An arginine, long and positively charged, sits on a loop of a Bacteroidota flavodoxin, a small electron-carrying protein. The site around it includes loops rich in serine, threonine and histidine, and a helix lined with greasy side chains. Facing it is a three-helix minibinder of 64 residues.

The target reads: MSFRDYICVKAKLMKTAILYASTHGTSEKAAQLLSDKIGNCDLINLRKIKKVDLNDYSKLIIGGSIHMGKMQQRVRSFIEKYQAEIIDKKFALFMCCMDEKQEENQLKSAFPADLQAKAVMVTGIGGEFLFDKMNFLERAMVKKISGSNESVHRLYMDKIEALADAMKQ

The starting binder reads: QMTEAERAEDRELRELAKEFLPELKEEGADIEDVKDRFYFPVKASGNPRALRFYELFEEVHESS

Here is the predicted structure of the unmutated complex.
Amino acid sequence: MSFRDYICVKAKLMKTAILYASTHGTSEKAAQLLSDKIGNCDLINLRKIKKVDLNDYSKLIIGGSIHMGKMQQRVRSFIEKYQAEIIDKKFALFMCCMDEKQEENQLKSAFPADLQAKAVMVTGIGGEFLFDKMNFLERAMVKKISGSNESVHRLYMDKIEALADAMKQ
Amino acid sequence: QMTEAERAEDRELRELAKEFLPELKEEGADIEDVKDRFYFPVKASGNPRALRFYELFEEVHESS
Repeated sequence: MSFRDYICVKAKLMKTAILYASTHGTSEKAAQLLSDKIGNCDLINLRKIKKVDLNDYSKLIIGGSIHMGKMQQRVRSFIEKYQAEIIDKKFALFMCCMDEKQEENQLKSAFPADLQAKAVMVTGIGGEFLFDKMNFLERAMVKKISGSNESVHRLYMDKIEALADAMKQ
Repeated sequence: QMTEAERAEDRELRELAKEFLPELKEEGADIEDVKDRFYFPVKASGNPRALRFYELFEEVHESS
């Protein structure tokens, strides 16, 4: 085994995967912020990547948005399929939710209890919406229905930093 | 209990969802990503009409 092969293997074994399911949404923004703070991360968008080999990663961060009281289906499906592999790794869970009054209840139901008990950290991270990231038709729909096109900035940066710190080692 | 005015608004919002869904699909949008991006403005607005539209949009999408 060459020194370069050894370094490559060690980097892979120490690598973090951040798994989320959105494009231009809060989960993607949170994943990018976490990656910047932790380093040596792969960002895996479960809406775009169909196959994941979890053996490439020693650490996992898994998160998504709550819609109508439920975690996004792509995140739930991923957890159901890989739960046995996830629980054997160092991992954290995050939830994007704007409903402060229901946050505690929604967090309890967002992920399986077994995973929540073993995760390094399970937290809500709030939400953010950048109106300028929507296409013309999406903006027209939002404006017609809500009457507003203002961006929303309610990410819990302290929670994102705490999660990143817990996962750095 | 819903009033007749509320039921009429539900019918209107459902028809709007039926109009928007095909147009979004024709432009190549991934409807699940649209729902994710749409949810936070809806929730932040505090507007009951917007939240109700999101619910009906989800129902129309799932039944299609």

Every structure and every effect on binding here comes from computation, with nothing measured. The binder's second helix lies across the site, from the target's R47 to its F129, with the other helices alongside. Each round swaps binder residues in the working design, the best so far, and is judged against it.

What happens with D to Y at position 33 and D to S at position 36? Predicted affinity decreases. The binder's D33 hydrogen-bonds to the target's T23 and forms a salt bridge with its R47, while D36 hydrogen-bonds to the target's S65 and H67. The variant cannot be placed reliably. Losing both carboxylates may undo this polar network, but neither swap can be blamed alone.

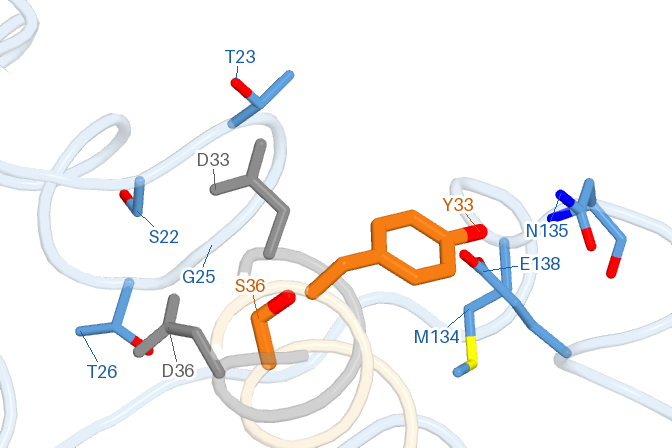
D to Y at 33 and D to S at 36 on the earlier pose, with old side chains gray, new ones orange and target residues, including T23 and E138, blue. These views use one predicted model apiece and draw its polar contacts as dashes; only those that persist from model to model count as bonds in the text.

What about D to E at position 30, the same charge with one more carbon? Computed binding goes down. From a binder loop, D30 pairs with the target's R47, and the glutamate version has no dependable placement. Reach may matter here as well as charge.

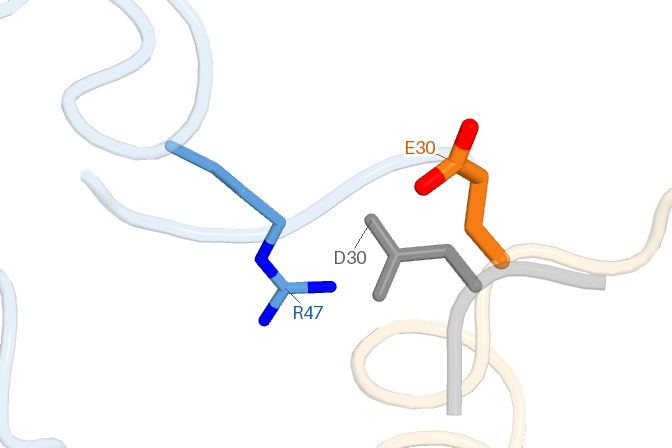
D to E at 30, with the target's R47.

How does K to E at position 43, in the second helix, fare? Predicted affinity increases, and this becomes the working design. The lysine had a salt bridge with the target's D99. Glutamate sits near that like charge, but hydrogen-bonds to the backbone of the target's M98. The binder's E27, D36 and Y39 also gain hydrogen bonds, and together these may outweigh the repulsion.

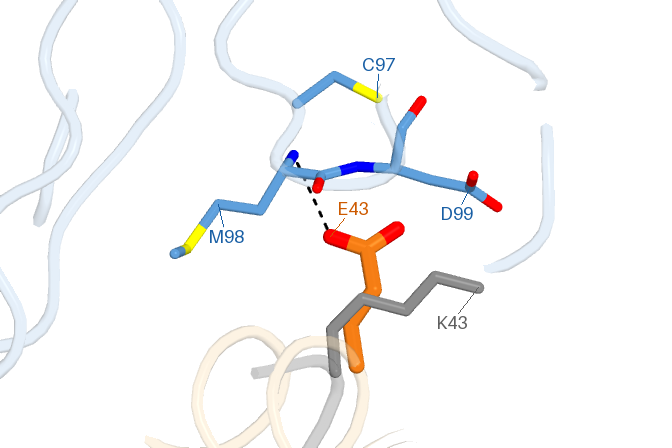
K to E at 43, with the target's C97, M98 and D99.

What does E to R at position 32 do? Predicted affinity is much lower. The glutamate, early in the second helix, rests against the target's R47. No trustworthy arrangement emerges for the variant, but repulsion between the arginines is a reasonable inference.

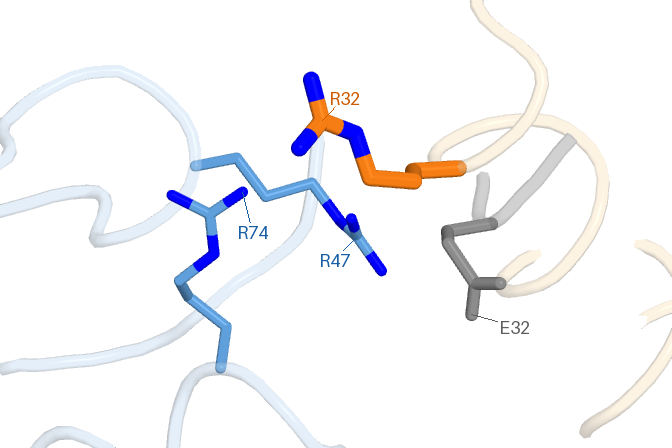
E to R at 32, with the target's R47 and R74.

And E to I at position 23, in the first helix? This swap is predicted to impair binding. Glutamate only grazes the target's L137, whereas isoleucine settles against it. However, the binder's L24 loses the target's M141, and its D36 loses a hydrogen bond to the target's Q72. The new greasy contact may not repay those losses.

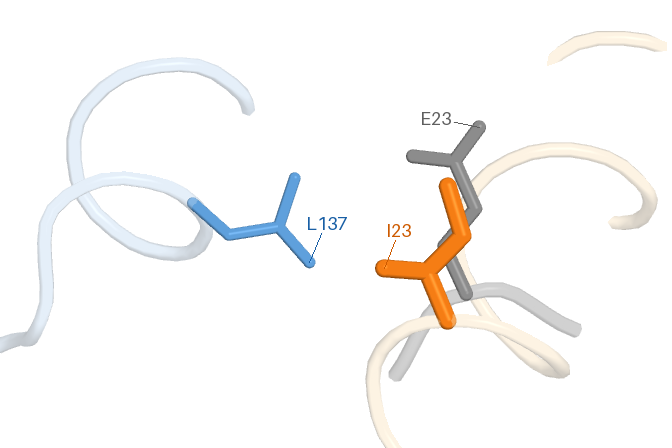
E to I at 23, with the target's L137.

Where does Y to W at position 39 lead? Computed binding is essentially unchanged, and the tyrosine stays. Both rings lie against the target's H67 and M68, and a hydrogen bond to the target's backbone moves from M68 to I66. Either hydrogen-bonding aromatic seems to serve.

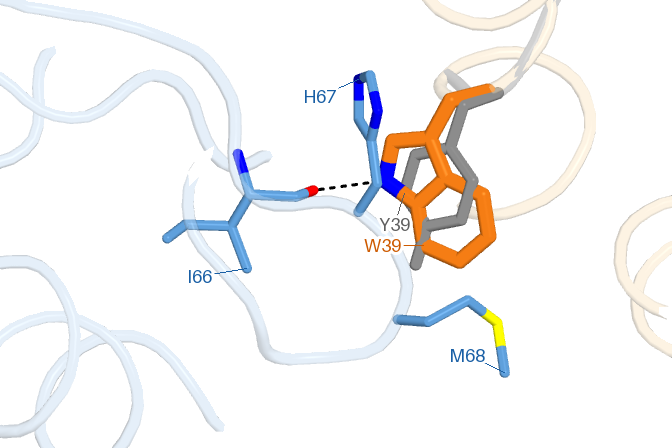
Y to W at 39, with the target's I66, H67 and M68.

What comes of F to A at position 40 with P to V at position 41? Predicted affinity increases sharply, and both swaps join the working design. Phenylalanine touched a broad patch of the target, including T26, C96 and M98, of which alanine keeps only F129. Valine meets the target's F129 and V142, as proline did. Nearby, the binder's F38, E43 and A44 gain contacts with the target's I145, C97 and M98, respectively. Less bulk may let the second helix seat better, and removing proline may steady it, but the two effects cannot be separated.

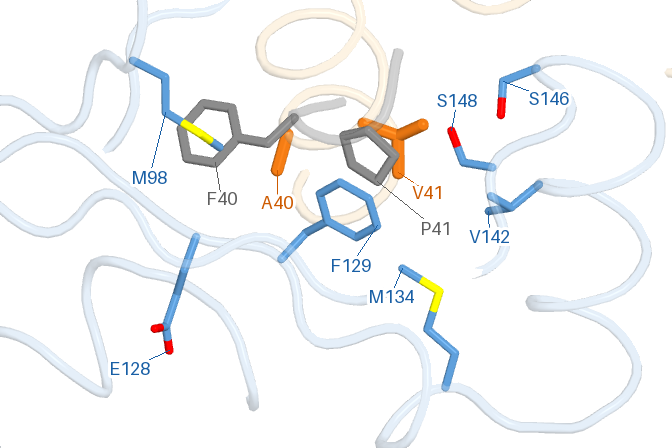
F to A at 40 and P to V at 41, with target residues including M98, F129 and V142.

How about F to M at position 20 with D to H at position 36? Computed binding goes down steeply. In the first helix, methionine keeps the target's L137 and M141 but trades A140 for E138. Histidine keeps hydrogen bonds to the target's H67 and Q72 but drops S65. The binder's R37 also loses its bond to the target's T23 backbone. Either swap, or both, could be responsible.

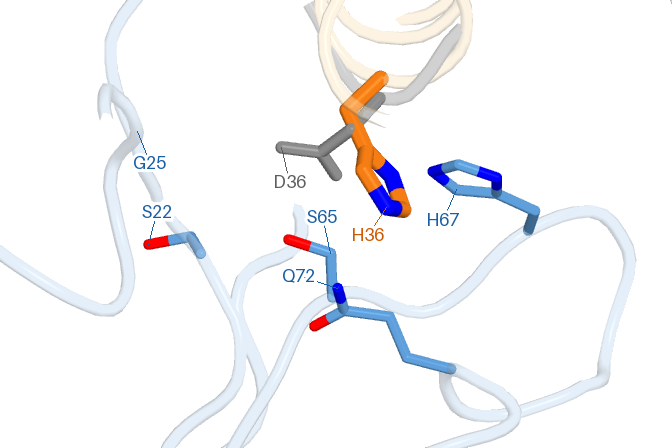
D to H at 36, with target residues including S65, H67 and Q72.

What follows from D to R at position 30 and L to W at position 51? Predicted affinity is far lower, and the model cannot settle on a placement. Arginine replaces a salt-bridge partner of the target's R47 with a like charge, a plausible cause. Yet the third helix also gains bulk where leucine just brushed the target's M68, so the blame stays uncertain.

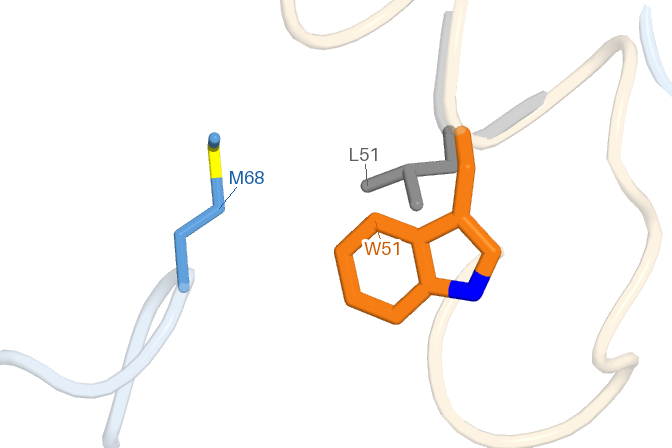
L to W at 51 on the earlier pose, with the target's M68.

What does D to H at position 33 bring? Predicted affinity decreases. Histidine still touches the target's T23, but the aspartate's hydrogen bonds to it and the salt bridge with the target's R47 are gone. The binder's E32 and R37 lose contacts too. A compact carboxylate appears to hold this corner together, which also fits the earlier round with tyrosine.

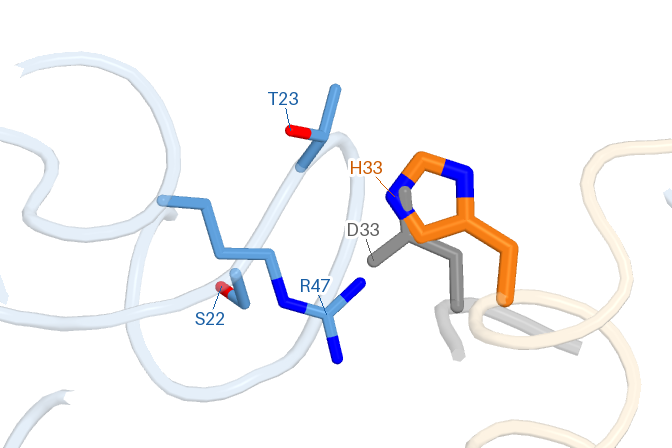
D to H at 33, with the target's S22, T23 and R47.

Suppose the swap is F to W at position 57, in the third helix? Predicted affinity holds about level, so the working design stands. Tryptophan lies against the target's M141, which phenylalanine scarcely reached, and the binder's R49 gains a hydrogen bond to the target's K144 backbone. These extra contacts bring no clear computed benefit.

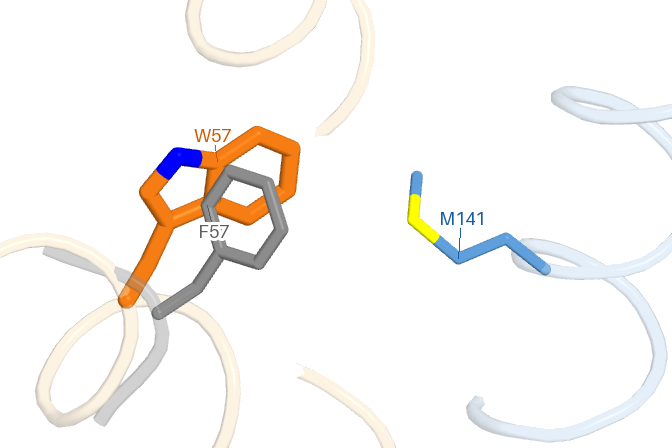
F to W at 57, with the target's M141.

What about E to K at position 32 with R to V at position 37? Computed binding goes down a long way, with no credible placement to inspect. Lysine brings positive charge to the spot beside the target's R47. Valine can make neither the arginine's salt bridge with the target's E138 nor its side-chain hydrogen bonds. Both are plausible costs, and their shares are unknown.

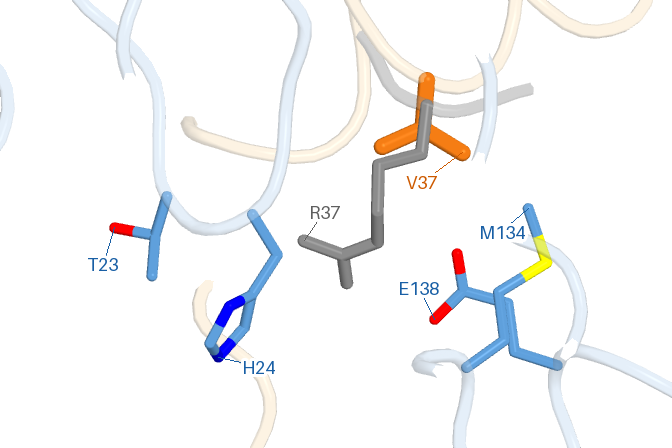
R to V at 37 on the earlier pose, with the target's T23, H24, M134 and E138.

How do E to D at position 27 and E to R at position 32 fare together? The pair is predicted to impair binding severely. Aspartate trades contact with the target's L137 for a hydrogen bond to its N135, and arginine finds no stable partner. The whole binder shifts, breaking its D30 salt bridge to the target's R47 and its D33 hydrogen bond to the target's T23.

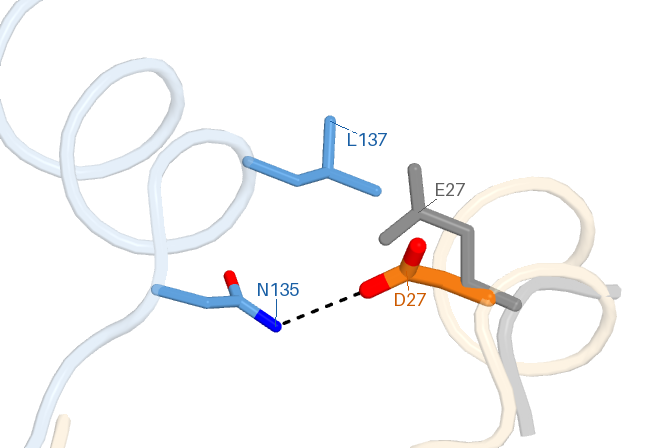
E to D at 27, with the old binder laid onto the new pose and the target's N135 and L137 drawn.

And E to R at position 32 alone, on the present working design? Predicted affinity is again much lower. The arginine has no lasting contact where glutamate met the target's R47, the binder shifts, and its D30 and D33 lose those same bonds. This swap therefore suffices for a large computed loss, probably by putting positive charge beside that target arginine.

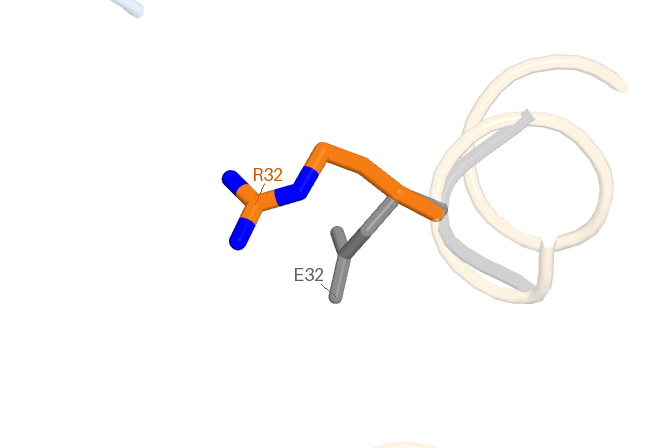
E to R at 32, with the old binder laid onto the new pose and no target residue near enough to draw.

What happens with V to S at position 34, in the second helix? Predicted affinity decreases greatly. Valine rests against the target's E138, and serine hydrogen-bonds to it instead. Meanwhile the binder's L16 and F38 lose the target's I145, and its F20 loses the target's A140. Valine's nonpolar bulk may support the surrounding fit in a way a hydroxyl cannot.

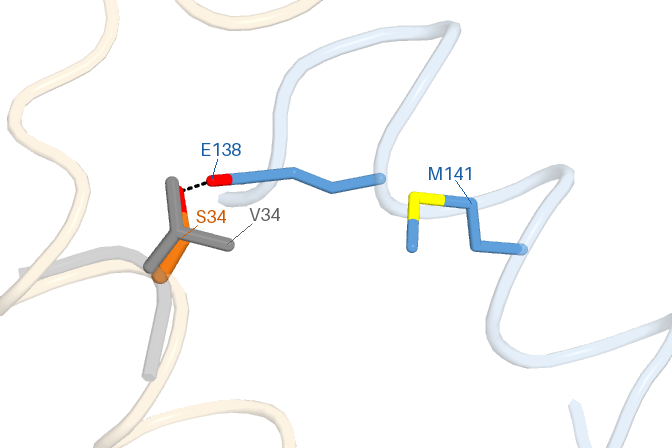
V to S at 34, with the target's E138 and M141.

What of E to G at position 23? Computed binding goes up, and glycine enters the working design. Like glutamate, it hardly meets the target's L137. Elsewhere the binder's L24 reaches the target's E138, its E27 hydrogen-bonds to the target's N135, and its L51 meets the target's M68, though F38 loses the target's M141. Local contacts do not explain the gain, which may reflect a small readjustment of the helices.

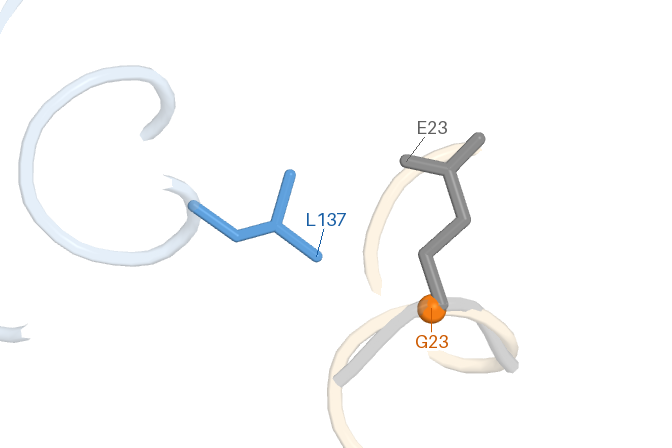
E to G at 23, with the target's L137.

Where do A to G at position 50 and F to L at position 53 take us? Predicted affinity is far lower, and the variant's position is uncertain. Phenylalanine covered the target's M141 and I145, while alanine lightly touched its I145 and S146. Leucine may cover less, and glycine may loosen the third helix, but neither is tested alone.

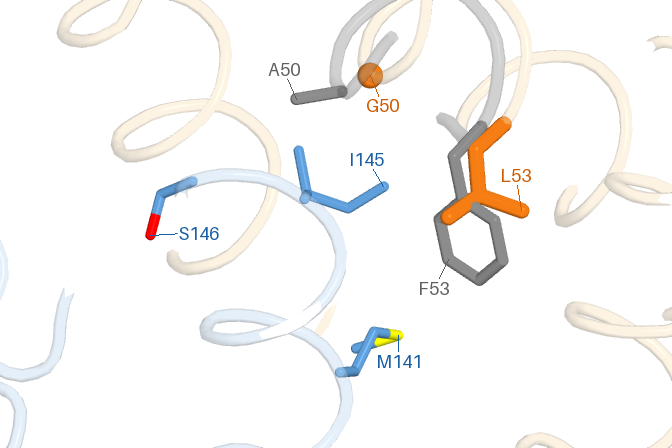
A to G at 50 and F to L at 53, with the target's M141, I145 and S146.

What results from E to P at position 27 with E to K at position 43? Computed binding goes down heavily. Proline loses the target's N135 and L137 and may distort the first helix. Lysine regains the salt bridge with the target's D99 but gives up the bond to its M98 backbone. That agrees with the earlier preference for glutamate at 43, though proline may share the cost.

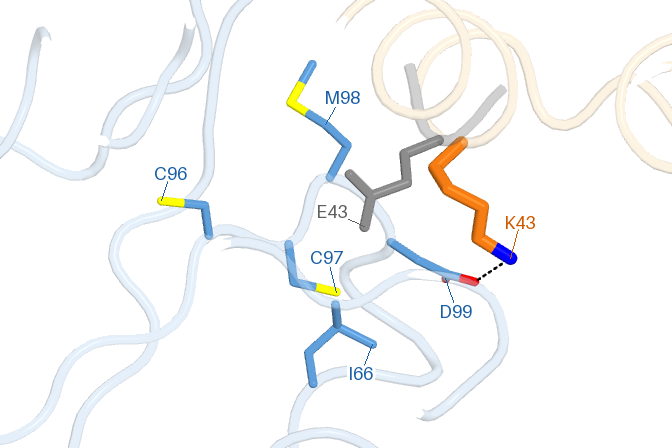
E to K at 43, with target residues including C97, M98 and D99.

The best design overall carries E to G at position 23, F to A at position 40, P to V at position 41 and K to E at position 43. Its predicted affinity is much higher than the starting binder's, and its interface is modelled with confidence.

Its sequence is: QMTEAERAEDRELRELAKEFLPGLKEEGADIEDVKDRFYAVVEASGNPRALRFYELFEEVHESS

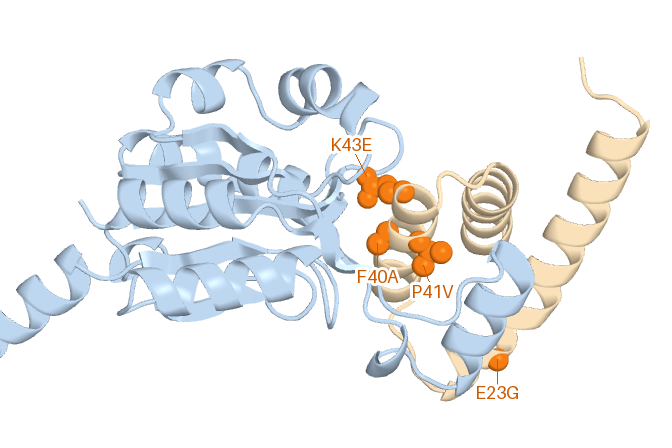
The whole final complex, with the target pale blue, the binder pale orange and side chains that differ from the start as orange spheres.

So what does this target want? Around its R47 and T23, the predictions favor an acidic cluster on the binder: aspartate at 30 and 33, glutamate at 32. Along its helix from L137 to I145, they favor nonpolar cover, with valine at 34 and, in the best design, L16, F20, L24, F38 and F53. The binder's D36 and R37 supply polar links, though neither is tested alone. Position 39 takes tyrosine or tryptophan against the target's H67 and M68. The predictions also favor alanine and valine together at 40 and 41 over the target's F129, glutamate at 43 by its M98 backbone, and glycine at 23. They argue against positive charge facing the target's R47, longer or ring-shaped replacements at 30 and 33, serine at 34 and isoleucine at 23.